# A helical minibinder against a Planctomycetota tail terminator

A phenylalanine projects from a loop of the target, a tail terminator from Planctomycetota, and two helices of the starting 63-residue minibinder met around it. All structures and effects described here were computed, and none was confirmed by experiment.

Target sequence: MSTVIEITDAVVGALNGHAFSQPFTADRCYVPAFDLKDMKDLHVTVVPRGLEMTTASRSLLQDDVQIDVAVQKKLPADASGDKAAIDVLMGLVQEIADFVRATGRFGDMVWVKTENKPIYSPEHLEQLRQFTAVLTLTLRAMR

Starting binder: SRLSPEEEEALEYGLALIRLGRRARRKRRRGEPMSVFDEAEADWVERNEPAVLRAYRRARRRR

Predicted starting complex, target first:
């Protein structure tokens, strides 16, 4: 099994072992979910994004793994533009980001940073009536 | 009778996502900066565009 897959599954396991403000079951995917029939429900997907292998020094190797955590939910038409519905999902994204930092380690890799830029997709909100946010985690191991 | 409301919403969703994904693929071809959403959209459209367009053509014939 590759180190990237094991780390991705460790992130999934950590998310599924923690109680957030909203229930979800995170799932490992190779692309974010755009399942048309299921988008009414909250989706949290964990996607392997990248691997960078470098030297840190003469005797140390550094592996960086990038993992995306996507948070997606289609909003009902009568709640479209409802600040409260969006704020709840923004709050959940922050909870996930805080939890990942506090956990600090996934498998044999250490959390380095989380990026959430842009905070959500205005285009998905406008054109899909869907909240979409992605956290990109950088995790590191040295050997 | 022809399409359920759920089927119509799913088709509209897929067509909108094709539009976003085609724009994202143009950005990639031109070497323009790609957001994390652009990457996801481009990847999705490459895999799913044919199925959505087939569903759209079927729906038009039934209307």
């Amino acid at each position: 099994m590759s180190t990237v897959i094991e780390i991705t599954d460790a992130v999934v396991g950590a998310l599924n072992g923690h109680a957030f403000s909203q229930p979800f079951t995170a799932d490992r995917c190779y692309v974010p979910a755009f399942d048309l029939k299921d988008m009414k429900d909250l989706h949290v997907t964990v996607v392997p994004r990248g691997l960078e292998m470098t030297t840190a020094s003469r005797s140390l190797l550094q592996d960086d793994v990038q993992i995306d955590v996507a948070v997606q939910k289609k909003l009902p038409a009568d709640a479209s533009g409802d600040k409260a519905a969006i704020d709840v999902l923004m709050g959940l994204v922050q909870e996930i980001a805080d939890f990942v930092r506090a956990t600090g380690r996934f498998g044999d890799m250490v959390w380095v940073k989380t990026e959430n830029k842009p905070i959500y997709s205005p285009e998905h909100l406008e054109q899909l009536r869907q909240f979409t946010a992605v956290l990109t985690l950088t995790l590191r191991a040295m050997r | 009778s022809r399409l359920s409301p759920e089927e119509e919403e799913a088709l509209e969703y897929g067509l909108a996502l094709i539009r976003l994904g085609r724009r994202a693929r143009r950005k990639r071809r031109r070497g323009e900066p790609m957001s994390v959403f652009d990457e996801a959209e481009a990847d999705w459209v490459e895999r799913n565009e044919p199925a959505v367009l087939r569903a759209y053509r079927r729906a038009r014939r039934r209307r």

That phenylalanine, target Phe34, touched Tyr13 and Leu17 of the binder's first helix and Ala40 and Trp44 of its second. Each variant was compared with the parent, meaning the best design up to that point. Mutated positions always belong to the binder.

## The second helix and its surroundings

Variant 1 had proline in place of Val36, which packed on target Val134, and asparagine in place of Asp43, which grazed target Val31 and Arg49. Predicted binding was about the same, and the parent was kept. Pro36 still met Val134, and Asn43 rested on Val31. Proline was probably tolerated because the start of a helix has little need for a backbone hydrogen-bond donor.

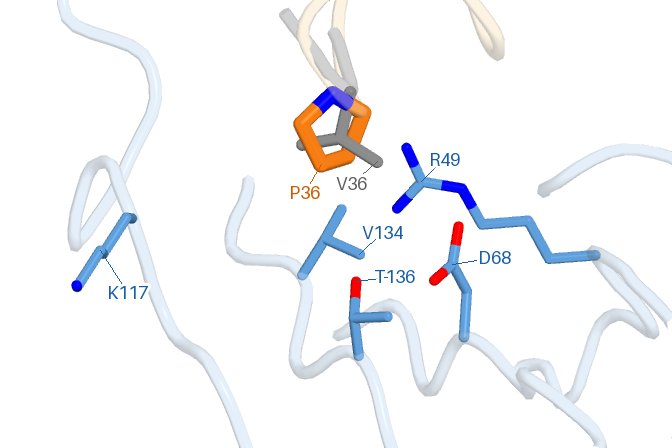
Proline in place of Val36 near target Val134 and Arg49, with the old side chain gray, the new one orange and target residues blue. The close-ups each come from a single predicted structure, whose polar contacts are dashed; only those that persist from model to model count as bonds in the text.

Variant 2 combined tryptophan in place of Arg19, tyrosine in place of Leu20 and proline in place of Phe37. Arg19 had brushed target Gln127, Leu20 had packed on Gln127 and Leu128, and Phe37 had lain against Pro118, Tyr120, Ser121 and strand residues 132–134. The modelled interaction became far weaker, and the binder could not be placed reliably. Lost packing, helix distortion or crowding by the new rings could each have contributed.

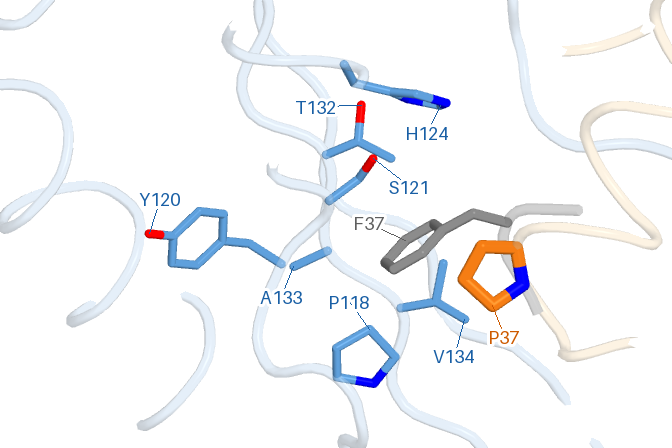
Proline in place of Phe37, laid onto the parent's pose beside target Pro118, Tyr120 and Val134.

Variant 3 carried lysine in place of Arg23, which barely reached target Glu123, and alanine in place of Glu41, which packed on and hydrogen-bonded to target His124. The pair was predicted to be harmless, without displacing the parent. Lys23 formed a salt bridge with Glu123, while Ala41 gave up His124, so a gain and a loss may have cancelled.

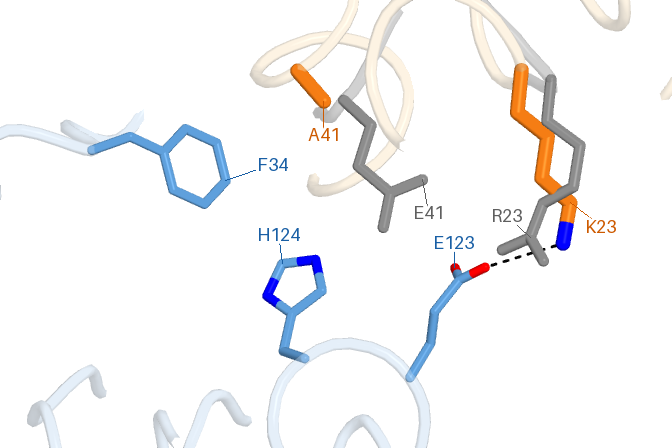
Alanine in place of Glu41 and lysine in place of Arg23, with target Phe34, Glu123 and His124.

Variant 4 had aspartate in place of Ser35, a loop residue with no steady target contact. Predicted binding was stronger, and this became the parent. Asp35 packed on target Pro118. Aspartate also suits the position just before a helix, where it can cap exposed backbone amides, so it may have steadied the second helix.

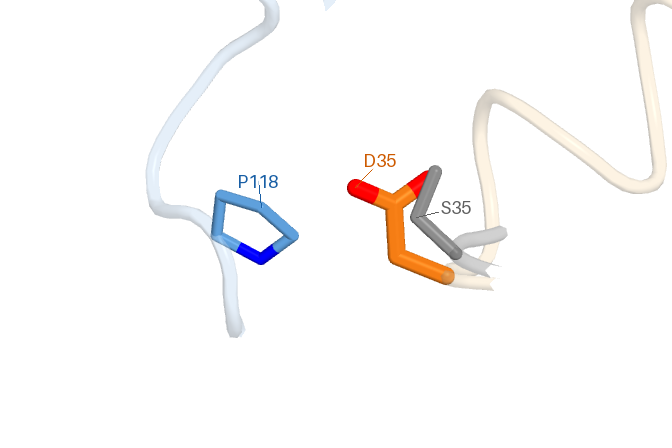
Aspartate in place of Ser35, beside target Pro118.

Variant 5 paired lysine in place of Arg23, which skimmed target Glu123, with aspartate in place of Glu41, hydrogen-bonded to target His124. The modelled interaction grew stronger, and both mutations were carried forward. Lys23 bridged to Glu123 and Asp41 kept the hydrogen bond, although binder Asp38 and Asp41 now lay near the like charge of Glu123. Having both polar links may have helped, but neither mutation was tested alone.

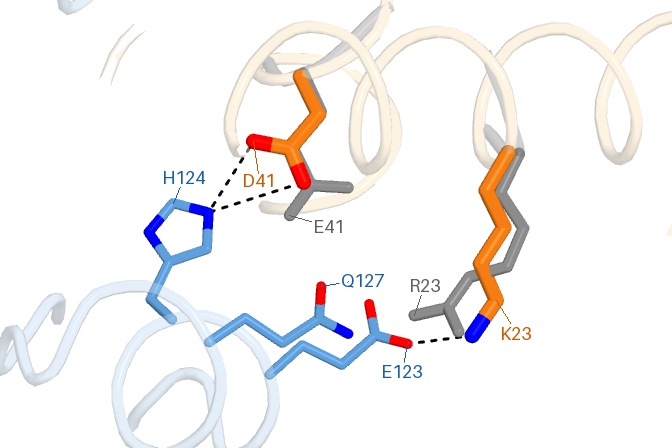
Aspartate in place of Glu41 and lysine in place of Arg23, with target Glu123, His124 and Gln127.

## Along the first helix

Variant 6 introduced phenylalanine in place of Ala10, leucine in place of Tyr13 and glutamate in place of Lys23. Ala10 had touched target Leu36, and Lys23 had paired with Glu123. Tyr13 had packed on Leu36, Leu128 and Gln130, hydrogen-bonding to the last. This was expected to be a much weaker binder. Phe10 stayed on Leu36, but Leu13 lost Gln130 and Glu23 lost the salt bridge. Removing two polar links together plausibly explained the decline.

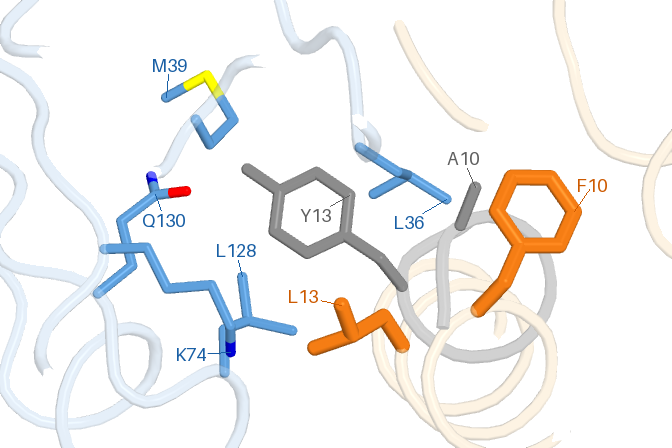
Leucine in place of Tyr13 and phenylalanine in place of Ala10, with target Leu36, Leu128 and Gln130.

Variant 7 put tryptophan in place of Tyr13, the partner of target Leu36, Leu128 and Gln130, and serine in place of Asp35, which lay on target Pro118. Predicted binding was weaker. Trp13 kept a hydrogen bond to Gln130 and reached target Met39 and Lys74, whereas Ser35 lost Pro118. Undoing the earlier gain at position 35 might have been enough, so tryptophan itself could not be blamed.

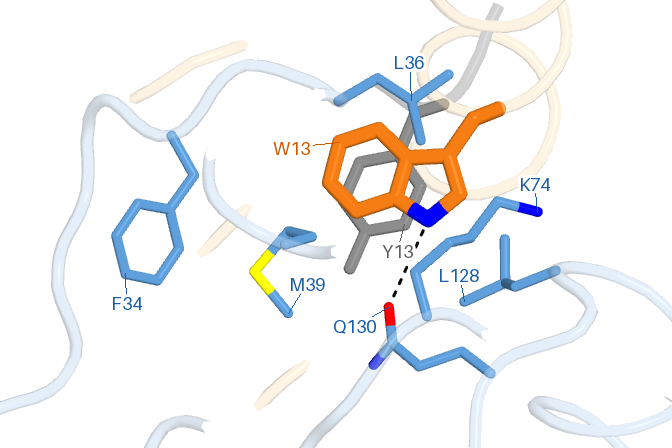
Tryptophan in place of Tyr13, among target Leu36, Met39, Lys74, Leu128 and Gln130.

Variant 8 had aspartate in place of Glu9, phenylalanine in place of Leu20 and asparagine in place of Lys23. Glu9 and Lys23 had formed salt bridges with target Lys74 and Glu123, respectively, and Leu20 had packed on Glu123 and Leu128. The set was predicted to be very harmful. Asp9 kept its bridge and Phe20 added target His124 and Gln127, but Asn23 held nothing steadily. The lost charge pair or an awkward fit of the larger ring may have outweighed the extra packing.

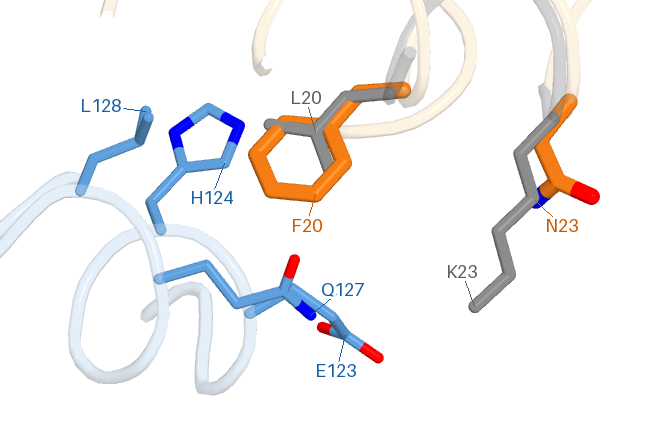
Phenylalanine in place of Leu20 and asparagine in place of Lys23, with target Glu123, His124, Gln127 and Leu128.

Variant 9 brought arginine in place of Tyr13, proline in place of Leu20 and aspartate in place of Glu39. The first two residues had flanked target Leu128, while Glu39 had no lasting contact. Predicted binding fell sharply, and no dependable pose emerged. Likely causes were a proline within the helix and a charge pushed into a largely nonpolar patch.

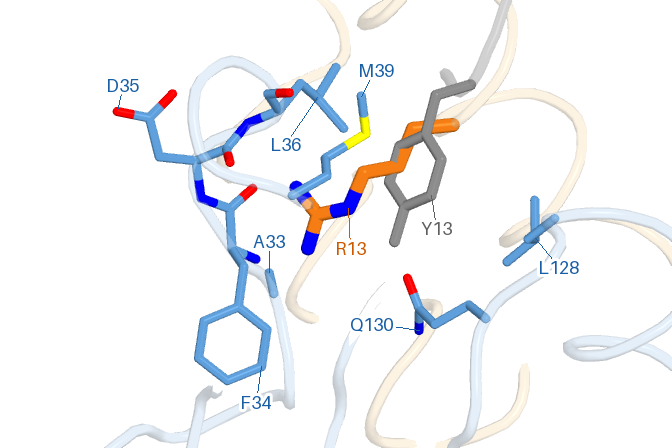
Arginine in place of Tyr13, laid onto the parent's pose near target Phe34, Leu36, Leu128 and Gln130.

Variant 10 had only glutamine in place of Glu9, the salt-bridge partner of target Lys74. The modelled interaction was essentially unchanged, and the parent stayed. Gln9 packed on target Leu36 instead, suggesting that the bridge was worth little or was readily replaced.

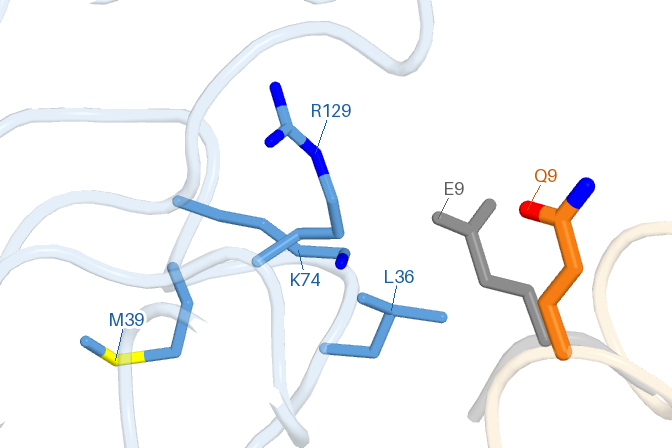
Glutamine in place of Glu9, with target Leu36, Lys74 and Arg129.

Variant 11 combined arginine in place of Ala10, leucine in place of Tyr13 and glutamine in place of Glu39. Ala10 and Tyr13 had shared target Leu36, Tyr13 had also engaged Leu128 and Gln130, and Glu39 had lacked a regular partner. The combination was expected to hurt badly. Arg10 only grazed target Phe34 and Leu36, and Gln39 brushed Arg49. Leu13 packed on Phe34 and Leu128 but lost Leu36 and Gln130. Both variants with Leu13 thus fared poorly, hinting at a need for a larger, hydrogen-bonding ring, though each had other mutations.

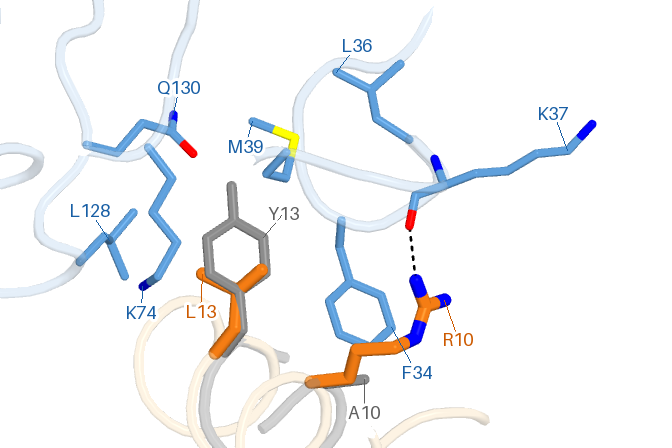
Leucine in place of Tyr13 and arginine in place of Ala10, with target Phe34, Leu36, Leu128 and Gln130.

## Around the target's phenylalanine loop

Variant 12 had aspartate in place of Glu39, which made no steady contact, and tyrosine in place of Arg47, which packed on target Val31. Predicted binding hardly moved, and neither was retained. Asp39 barely met target Arg49, and Tyr47 remained on Val31, which apparently accepted a ring as readily as an arginine stem.

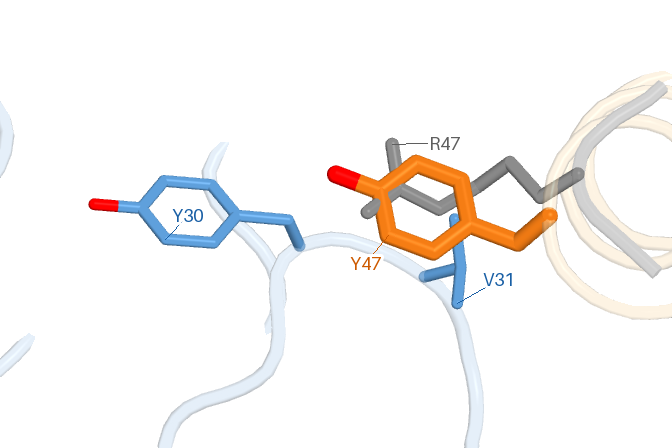
Tyrosine in place of Arg47, beside target Tyr30 and Val31.

Variant 13 carried aspartate in place of Glu9, paired with target Lys74, and threonine in place of Leu17, packed on target Leu128. The modelled interaction weakened. Asp9 bridged to both Lys74 and Arg129, and Thr17 still touched Leu128, so the contacts offered no clear explanation. Threonine, smaller, more polar and less suited to helices, was a plausible but unproven cause.

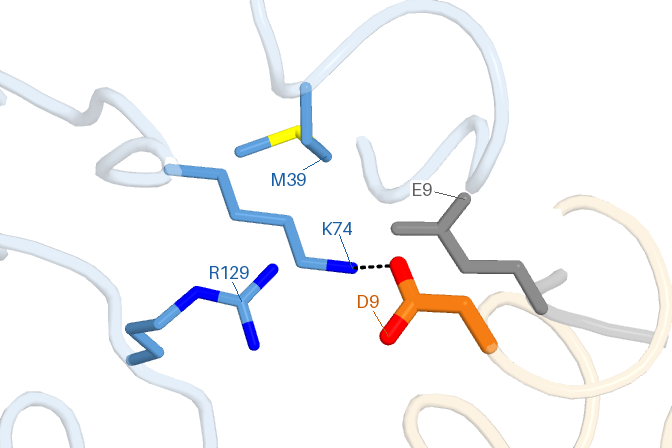
Aspartate in place of Glu9, with target Met39, Lys74 and Arg129.

Variant 14 had phenylalanine in place of Asp41, which hydrogen-bonded to target His124 and sat near Glu123. The mutation was predicted to be neutral and was not adopted. Phe41 packed on target Phe34 and His124. Binder Tyr13 traded its Gln130 hydrogen bond for one to the Phe34 backbone, and Asp35 left Pro118. New packing and relief of charge repulsion may have balanced the losses.

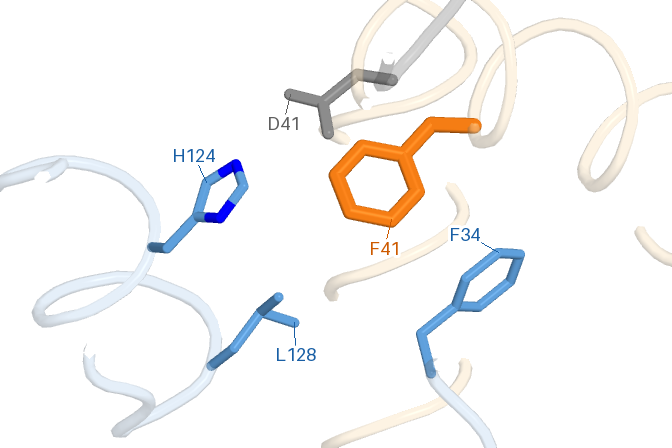
Phenylalanine in place of Asp41, among target Phe34, His124 and Leu128.

Variant 15 introduced valine in place of Ile18, methionine in place of Ala40 and asparagine in place of Asp43. Ile18 had no steady contact, while Ala40 and Asp43 only skimmed target Pro32 and Arg49, respectively. This was expected to be a stronger binder, and it became the parent. Met40 packed on target Pro32, Phe34 and Thr132, whereas Val18 and Asn43 made no lasting contacts. The flexible, nonpolar methionine probably filled space that alanine left open, although its contribution was not isolated.

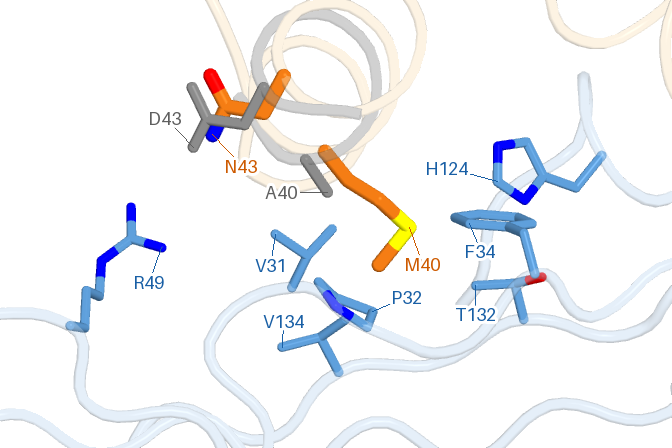
Methionine in place of Ala40 and asparagine in place of Asp43, with target Pro32, Phe34, Arg49 and Thr132.

## The aromatic residues of the second helix

Variant 16 put valine in place of Phe37, which spanned target Pro118, Tyr120, Ser121 and residues 132–134. Predicted binding stayed about level, and the parent was retained. Val37 touched Pro118, Ser121 and His124 but no longer reached the strand. The ring's broad contacts apparently counted for less than their extent suggested.

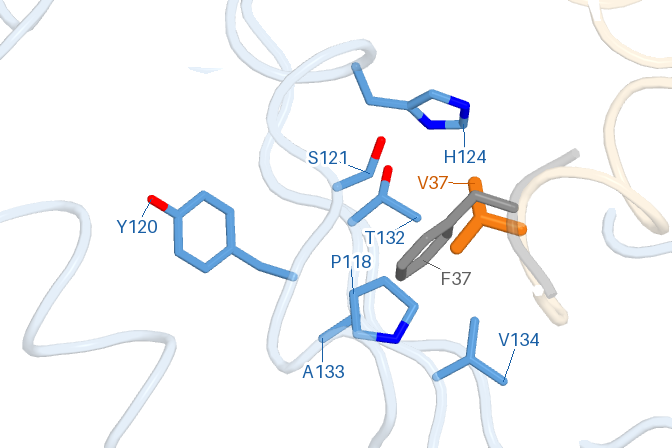
Valine in place of Phe37, with target Pro118, Ser121, His124 and Val134.

Variant 17 had tyrosine in place of Trp44, which lay on target Phe34. The change was predicted to be harmless but was not kept. Tyr44 also packed on Phe34, suggesting that either aromatic ring could cover it.

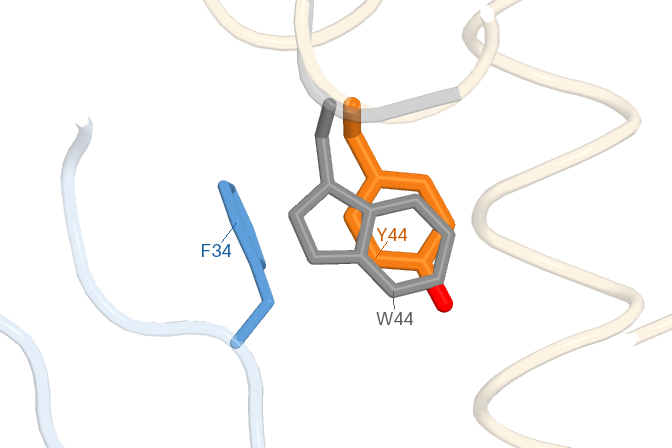
Tyrosine in place of Trp44, against target Phe34.

## What the target favored

Variant 15 was the best design overall, with a confidently modelled interface and far stronger predicted binding than the starting binder. It carried Val18, Lys23, Asp35, Met40, Asp41 and Asn43.

Final binder: SRLSPEEEEALEYGLALVRLGRKARRKRRRGEPMDVFDEMDANWVERNEPAVLRAYRRARRRR

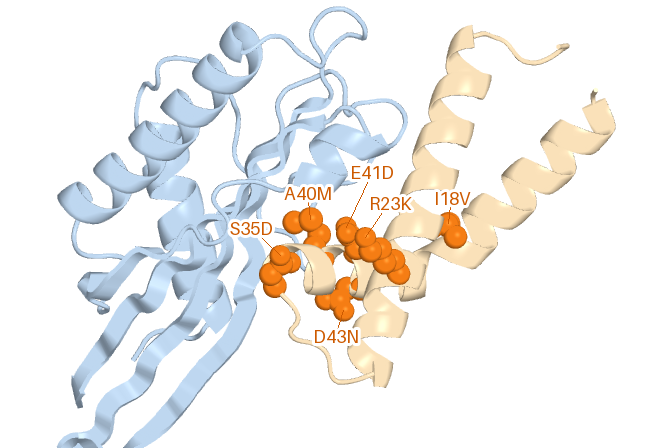
The final complex, with the target pale blue, the binder pale orange and side chains that differ from the start as orange spheres.

The predictions favored nonpolar cover for target Phe34, Leu36 and Leu128, supplied by binder Ala10, Tyr13, Leu17, Leu20, Met40 and an aromatic residue at 44, with Tyr13 also hydrogen-bonding to target Gln130. Around this core, they favored aspartate at 35, the only gain traced to a single mutation, and lysine at 23 facing target Glu123. Positions 9, 37 and 41 each accepted a quite different side chain, and 36 and 47 also appeared permissive.

The predictions disfavored variants with leucine or arginine at 13, threonine at 17, proline at 20 or 37, aromatic rings at 20, or no positive charge at 23. These cautions all came from combined mutations, so each remained an inference.